Side-chain replacements in a nanobody against a UPF0033 domain-containing protein

The target was a UPF0033 domain-containing protein, or one domain of it: MSDADSRLDAGAESPVFDQDVDASGLTCPLPILRAKKALAQMESGQVVRVITTDRNAIRDFQAFARQTGNALVAQQEADGRCVHFLRRR

The binder began as this nanobody: QWQLVESGGGLVQAGGSLRLSCTASGFTSPPDAEGWYRQTAGNEREWVAFIDSGDFMFYADSVEGRFTISRDNAKNTVYLQMNSLKPEDTAVYYCAAIKFSKSKYKFKRYWGQGTPVTVSS

Co-folded model of the target and the binder:
Amino acid sequence: MSDADSRLDAGAESPVFDQDVDASGLTCPLPILRAKKALAQMESGQVVRVITTDRNAIRDFQAFARQTGNALVAQQEADGRCVHFLRRR
Amino acid sequence: QWQLVESGGGLVQAGGSLRLSCTASGFTSPPDAEGWYRQTAGNEREWVAFIDSGDFMFYADSVEGRFTISRDNAKNTVYLQMNSLKPEDTAVYYCAAIKFSKSKYKFKRYWGQGTPVTVSS
Repeated sequence: MSDADSRLDAGAESPVFDQDVDASGLTCPLPILRAKKALAQMESGQVVRVITTDRNAIRDFQAFARQTGNALVAQQEADGRCVHFLRRR
Repeated sequence: QWQLVESGGGLVQAGGSLRLSCTASGFTSPPDAEGWYRQTAGNEREWVAFIDSGDFMFYADSVEGRFTISRDNAKNTVYLQMNSLKPEDTAVYYCAAIKFSKSKYKFKRYWGQGTPVTVSS
């Protein structure tokens, strides 16, 4: 990991991720089901990045993390998209 | 030709319980997920709870800890046990089944007719 902004928020950059899941255009529970499938094929500590456009996805992934014990490392929003980073438990 | 038939809706006082059932018929292969949505007047349907083919269960934040989804594969039936009901749970509840295509953007969603639930204060 490199620090792209050293003047204030060292943690402002996106986490490093091991798997990328594009769930744009899907509505709940579809992004969750796609993320679950990816996490099941990953090792503990690895990170999946999930891309969504459903406006409910922010809350849905918060609930998913809580209910499964996978850590929700970051959520980022831009240009009508949300990006969720989950660390496999 | 998927058919989903809900039952178990009705009128209940706050703090009470209801059990919804959804029996499926006419499918040629099992769905990737089954579950429940609900809808109030003037709003979009919102998801409530889902169970996938591997028995992973997932709940909306608003119902977690109060609602329990389960499945009886022998009866092709999915249940939603709703406990500690609140007036804000008042809605028409729809059973749904989801089948993915291999494309990440394609799916089919199948709906039941809906069963109304009213929770009085």

Residues are numbered sequentially along each chain, not by an antibody scheme. The target site was mostly helical, with a hydrophobic patch of Pro29, Leu30, Ile32, Leu33 and Phe64 among the basic residues Arg34, Lys36, Arg59 and Arg66. The nanobody met it mainly through CDR2, CDR3 and nearby framework.

All structures and binding outcomes here were computed predictions, and none was measured in an experiment. Each candidate carried several replacements in the template, the best binder so far.

The first candidate, Phe50→Met/Tyr59→Trp/Phe107→Leu, was a predicted loss. Met50 added contact with target Leu33, and Trp59 kept the backbone hydrogen bond to target Gln67. In CDR3, however, Phe107 had spanned target Leu26 and Leu30, whereas the smaller leucine reached only Leu30, a possible cause of the decline.

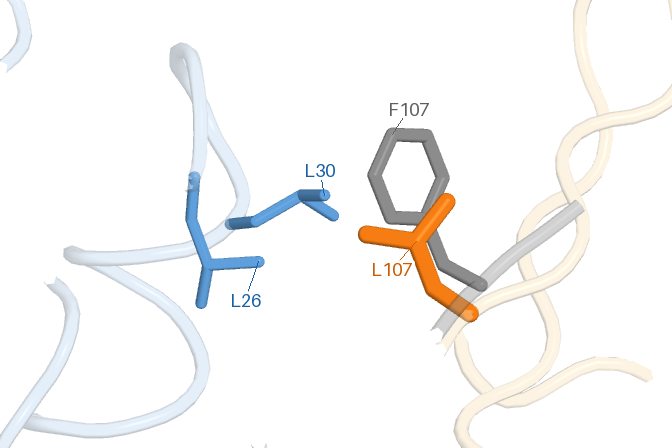
Phe107→Leu beside target Leu26 and Leu30, with the old side chain gray, the new one orange and target residues blue. Throughout, dashed lines are the polar contacts of just the one model drawn; a bond that most other predictions lack is treated as absent in the text.

Phe56→Asn/Tyr59→Phe/Phe107→Leu was predicted to be severely damaging. No reliable binding pose emerged, so the new contacts were unknown. In CDR2, Phe56 had rested against target Lys36, Phe64 and Thr68, a surface that a small polar amide would probably cover poorly.

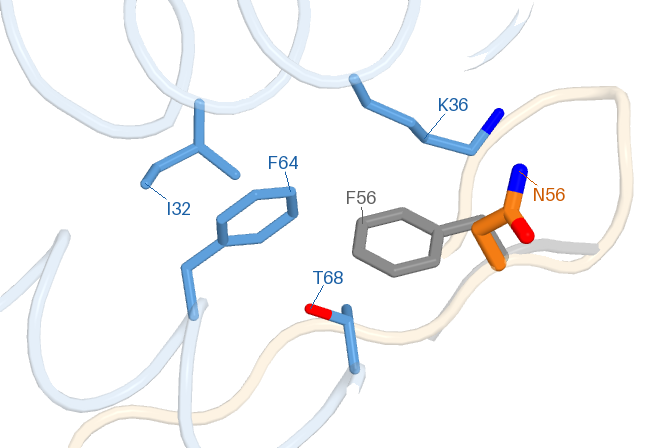
Phe56→Asn, laid onto the template's pose, near target Lys36, Phe64 and Thr68.

Phe56→Trp/Phe58→Tyr/Ile98→Arg/Arg109→Phe gave a large predicted loss and could not be placed with confidence. It enlarged two CDR2 rings that had touched target Phe64, put a charge where Ile98 had met target Leu30, and removed a hydrogen-bond donor to target Thr27. Any of these could have contributed.

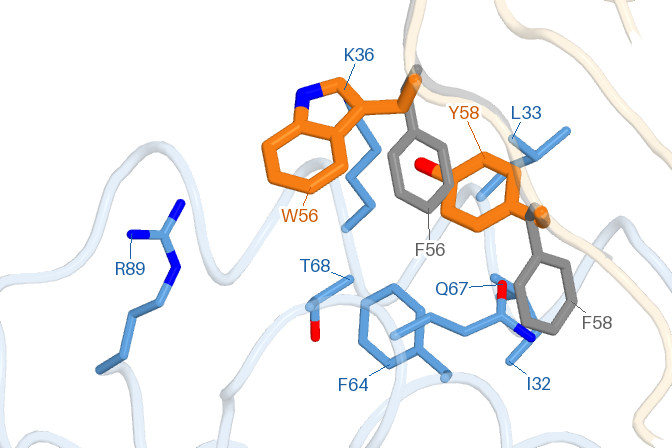
Phe58→Tyr and Phe56→Trp, laid onto the template's pose, near target Ile32, Lys36, Phe64 and Gln67.

In CDR3, Ser103→Arg/Lys104→Leu/Arg109→Thr was predicted to be neutral, and the template stayed. Hydrogen bonds to target Arg34 and Thr27 disappeared, as did the packing of binder Phe100, while binder Ile98 gained target Leu33. The lost contacts apparently mattered little or were compensated.

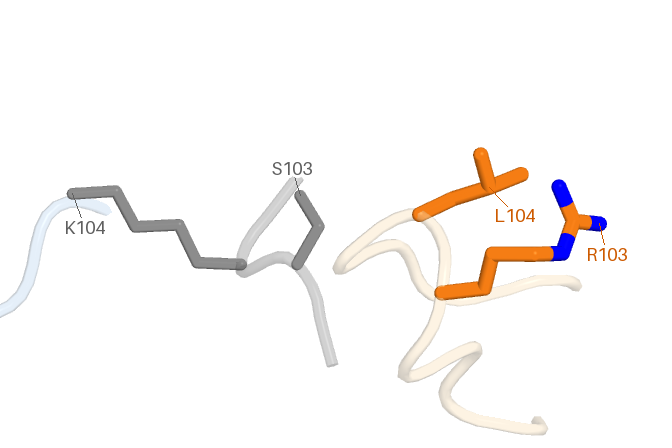
Lys104→Leu and Ser103→Arg, with the template laid onto the new pose and no target residue near enough to draw.

Phe50→Asn/Met57→Tyr/Ser103→Thr brought a predicted loss. Asn50 still touched target Pro29, and Tyr57 gained packing and a backbone hydrogen bond with target Gln67. But the pose shifted, separating binder Phe58 and Tyr59 from Gln67 and breaking the salt bridge between binder Asp61 and target Arg66. That exchange may have been unfavorable.

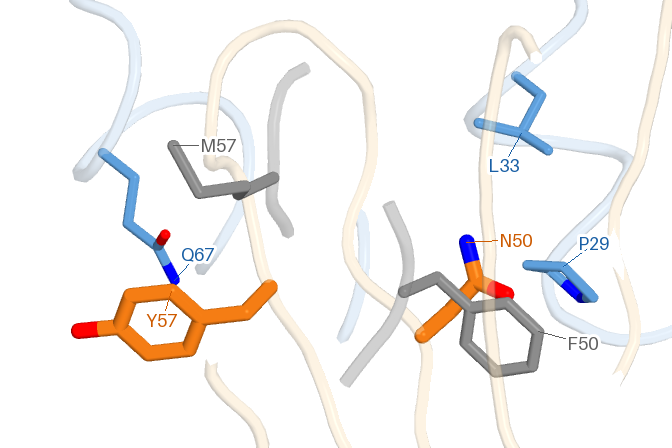
Phe50→Asn and Met57→Tyr with target Pro29, Leu33 and Gln67.

Gly54→Asp/Met57→Ile/Phe100→Trp/Phe107→Asn brought a predicted gain. Where glycine had made no lasting contact, Asp54 joined binder Asp52 in pairing with target Lys36. Trp100 kept target Leu33 and Arg34 and exchanged Leu30 for Lys37. Asn107 gave up target Leu26 but hydrogen-bonded to Arg34, while Ile57 remained marginal. Binder Lys104 also picked up target Ser24 and Leu26. A second acid beside a lysine was a plausible benefit, though no replacement was isolated. All four entered the new template.

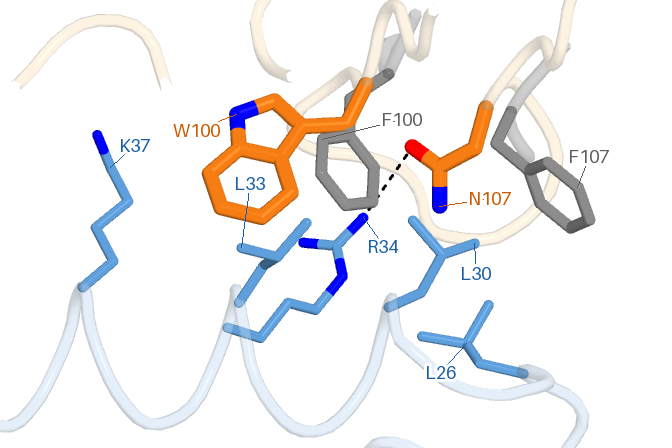
Phe100→Trp and Phe107→Asn with target Leu26, Leu30, Leu33, Arg34 and Lys37.

On that template, Asp52→Ser/Phe58→Met/Lys104→Leu was predicted to be strongly damaging. Neutral Ser52 could not retain the salt bridge to target Lys36, and Met58 exchanged target Gln67 for Asp60. Leu104 shed the lysine's links to target Asp22, Ser24 and Leu26. Losing two charge pairs together may have been costly.

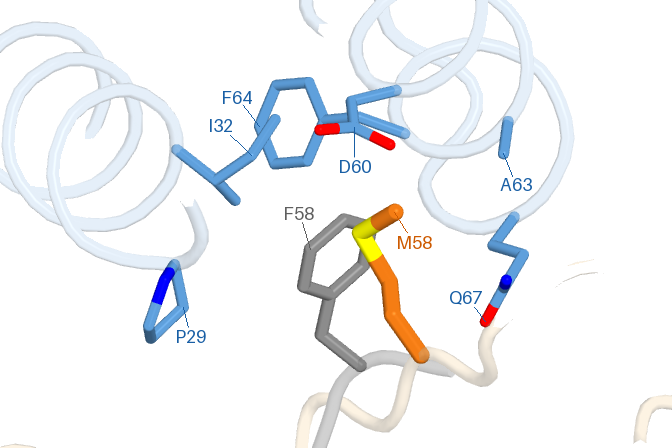
Phe58→Met among target Ile32, Asp60, Phe64 and Gln67.

With Ala33→Phe/Asp52→Val/Phe56→Gln/Lys104→Thr came a large predicted loss and no dependable pose. The template had held target Lys36 with both an acid and an aromatic ring, and removing both was one likely difficulty.

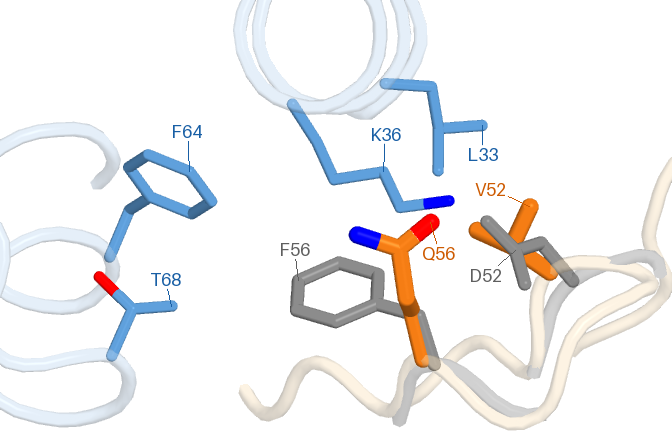
Phe56→Gln and Asp52→Val, laid onto the template's pose, near target Leu33, Lys36, Phe64 and Thr68.

Asp52→Thr/Phe56→Tyr/Tyr59→Phe was predicted to be damaging. Both aromatic replacements preserved their contacts, whereas Thr52 only grazed target Leu33 and Lys36. The missing salt bridge to Lys36 was therefore the most visible explanation.

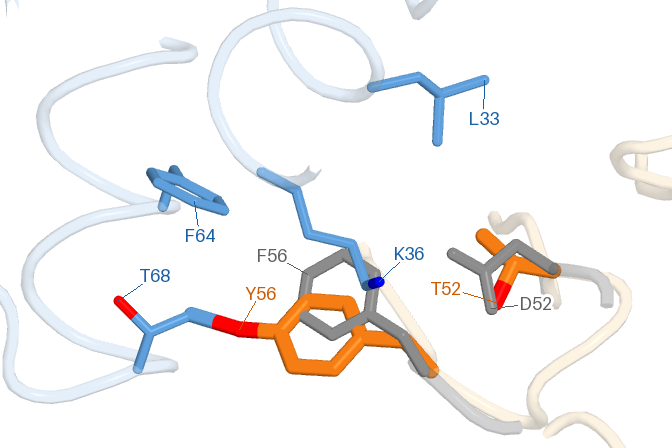
Phe56→Tyr and Asp52→Thr with target Leu33, Lys36, Phe64 and Thr68.

Next, Phe56→Gly/Ile57→Thr/Phe58→Leu/Arg109→Gly produced a predicted loss. Without a side chain, binder position 56 let go of target Phe64 and Thr68. Leu58 lost target Gln67, Gly109 lost target Thr27, and binder Asp54 no longer paired with target Lys36. The interface had probably been thinned too far.

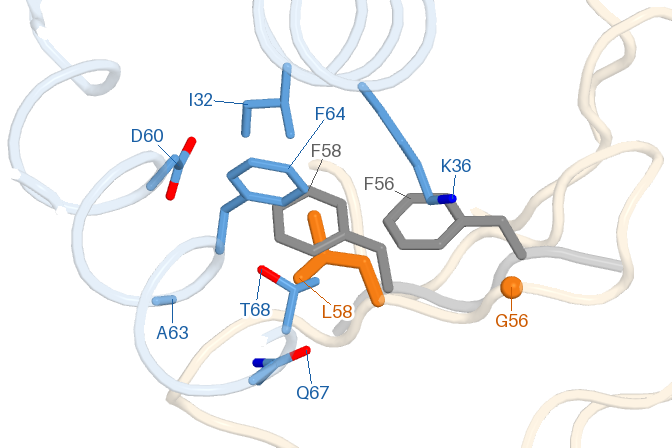
Phe58→Leu and Phe56→Gly with target Ile32, Lys36, Phe64, Gln67 and Thr68.

For Phe50→Met/Asp52→Tyr/Lys104→Thr, the predicted loss was large. The pose was too uncertain to interpret, but neither tyrosine nor threonine carried the charge needed for the former salt bridges to target Lys36 and Asp22.

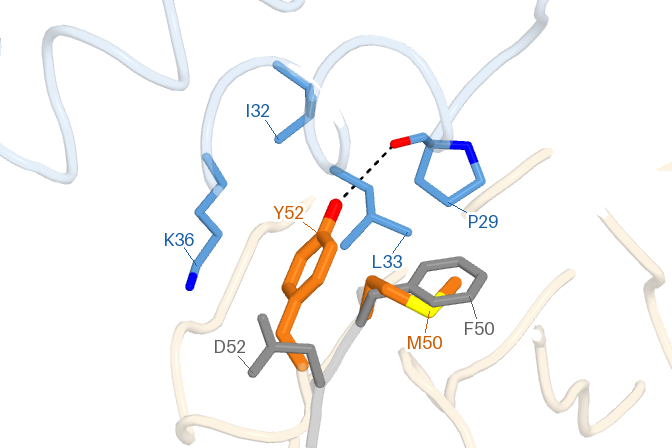
Asp52→Tyr and Phe50→Met with target Pro29, Ile32, Leu33 and Lys36.

Phe50→Leu/Phe56→Ser/Phe58→Met was predicted to be highly damaging. Leu50 added target Leu33 and Ser56 hydrogen-bonded to target Lys36, but the serine lost target Phe64 and Thr68, and Met58 lost Gln67. The new contacts seemingly could not make up for three CDR2 rings.

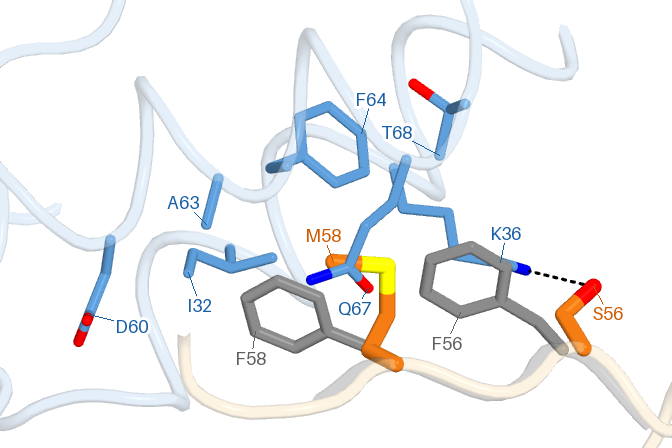
Phe58→Met and Phe56→Ser with target Ile32, Lys36, Phe64, Gln67 and Thr68.

Ser103→Gly/Lys104→Arg/Asn107→Asp was predicted to be tolerated, without displacing the template. Asp107 formed a salt bridge to target Arg34 but left Leu30, and Arg104 kept none of the lysine's contacts. Either the new charge pair compensated, or those contacts had contributed little.

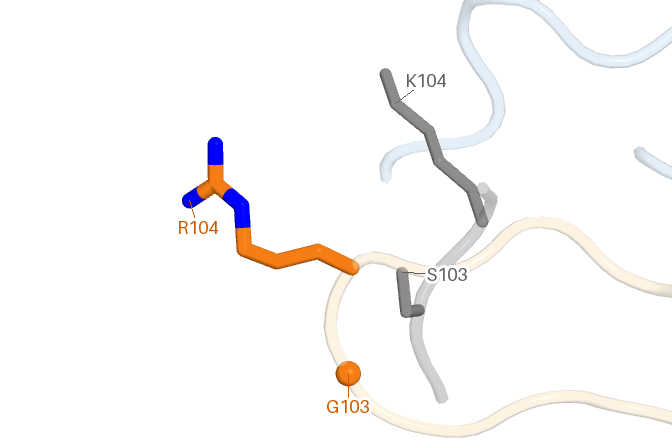
Lys104→Arg and Ser103→Gly, with the template laid onto the new pose and no target residue within drawing range.

Phe58→Tyr/Ile98→Val/Trp100→Phe led to a large predicted loss. Tyr58 lost target Gln67, the shorter Val98 scarcely reached target Leu30, and Phe100 touched target Leu30 and Leu33 but not Arg34 or Lys37. In the binder's framework, Tyr37 and Trp47 came away from target Pro29, suggesting that conservative replacements had disturbed packing more widely.

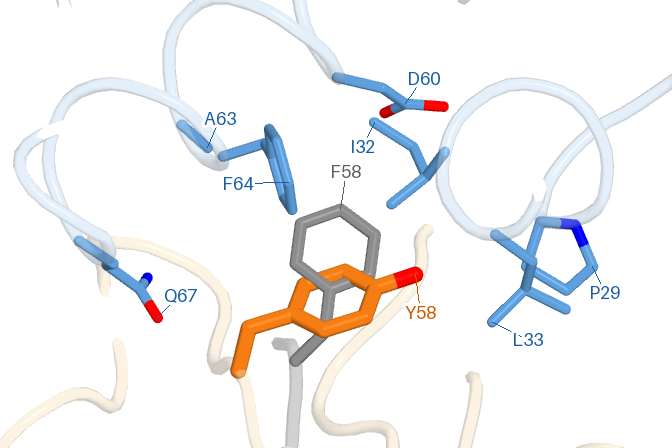
Phe58→Tyr among target Pro29, Ile32, Asp60, Phe64 and Gln67.

Phe50→Leu/Phe56→Glu/Asn107→Trp was predicted to be very damaging. Trp107 spread over target Leu30, Leu33 and Arg34, while binder Trp100 and Lys104 lost contacts. Glu56 touched target Lys36 without forming a salt bridge and no longer reached Phe64 or Thr68. An acid here appeared a poor substitute for the ring.

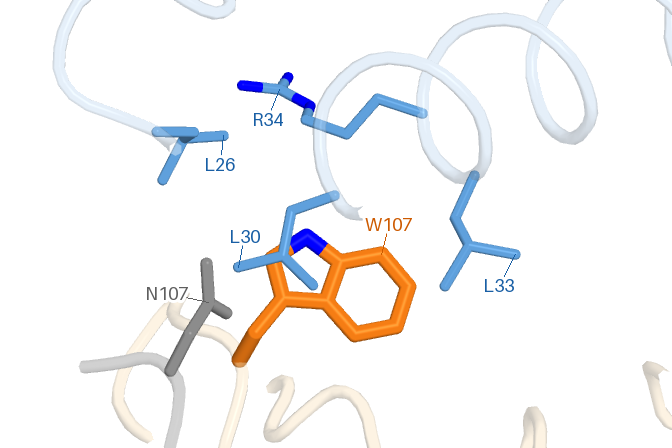
Asn107→Trp with target Leu26, Leu30, Leu33 and Arg34.

Ala33→Pro/Asp52→Lys/Phe56→Ile showed a large predicted loss, with no trustworthy arrangement of the complex. Lysine at binder position 52 would probably repel target Lys36, although the proline in CDR1 and the missing ring may also have hurt.

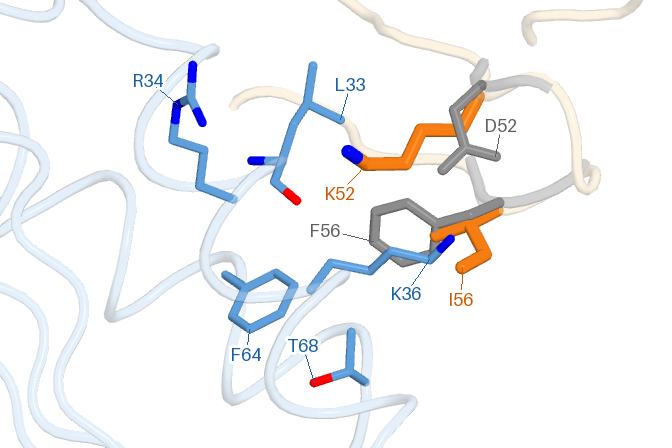
Phe56→Ile and Asp52→Lys, laid onto the template's pose, near target Leu33, Lys36, Phe64 and Thr68.

Ala33→Leu/Phe58→Leu/Asn107→Phe was predicted to be advantageous and became the template. In CDR1, the binder's new Leu33 packed against the target's Leu33, which alanine had only brushed. Leu58 kept target Phe64 and Gln67, and binder Phe50 took over its contact with target Ile32. Phe107 again covered target Leu26 and Leu30. Fuller hydrophobic coverage plausibly outweighed the polar contacts that binder Lys104 lost, but the credit belonged to the combination.

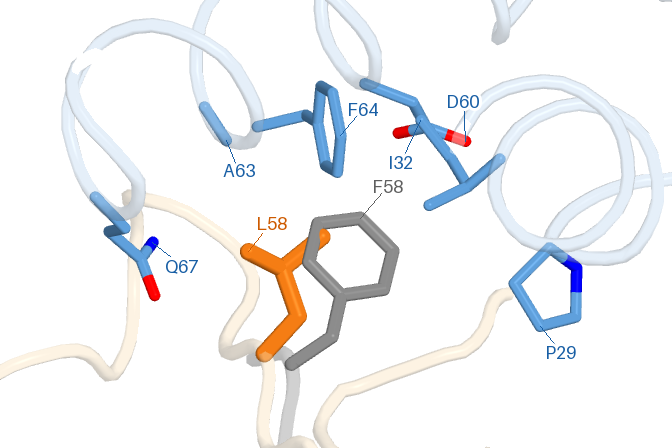
Phe58→Leu among target Ile32, Ala63, Phe64 and Gln67.

That candidate was the best overall, a large predicted gain over the start. It carried Ala33→Leu/Gly54→Asp/Met57→Ile/Phe58→Leu/Phe100→Trp, with position 107 restored to phenylalanine.

Its sequence was: QWQLVESGGGLVQAGGSLRLSCTASGFTSPPDLEGWYRQTAGNEREWVAFIDSDDFILYADSVEGRFTISRDNAKNTVYLQMNSLKPEDTAVYYCAAIKWSKSKYKFKRYWGQGTPVTVSS

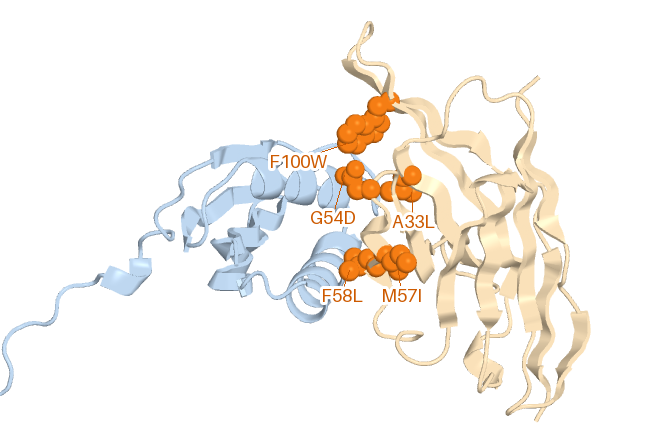
The final complex, with the target pale blue, the binder pale orange and side chains that differ from the start as orange spheres.

Taken together, the predictions favored a binder that covered the hydrophobic patch and met the surrounding basic residues with acids. CDR2 carried much of this, with Asp52 and Asp54 pairing with target Lys36, Phe56 lying against target Lys36, Phe64 and Thr68, and Phe50 covering target Pro29 and Ile32. Phenylalanine or, in suitable company, leucine served at binder position 58. Hydrophobic side chains at binder positions 33, 98 and 107 covered the target's leucines. The framework supplied Trp47 against target Cys28, Pro29 and Asp60, and the acids Glu46, Asp61 and Glu64 toward target Arg59 and Arg66.

The predictions disfavored every candidate that replaced binder Phe50, Asp52 or Phe56, or put tyrosine or methionine at position 58, although none of these replacements was tested alone. Binder positions 103, 104 and 109 appeared more permissive, and Ile57 and Trp100 were carried along without a clear role in the final interface.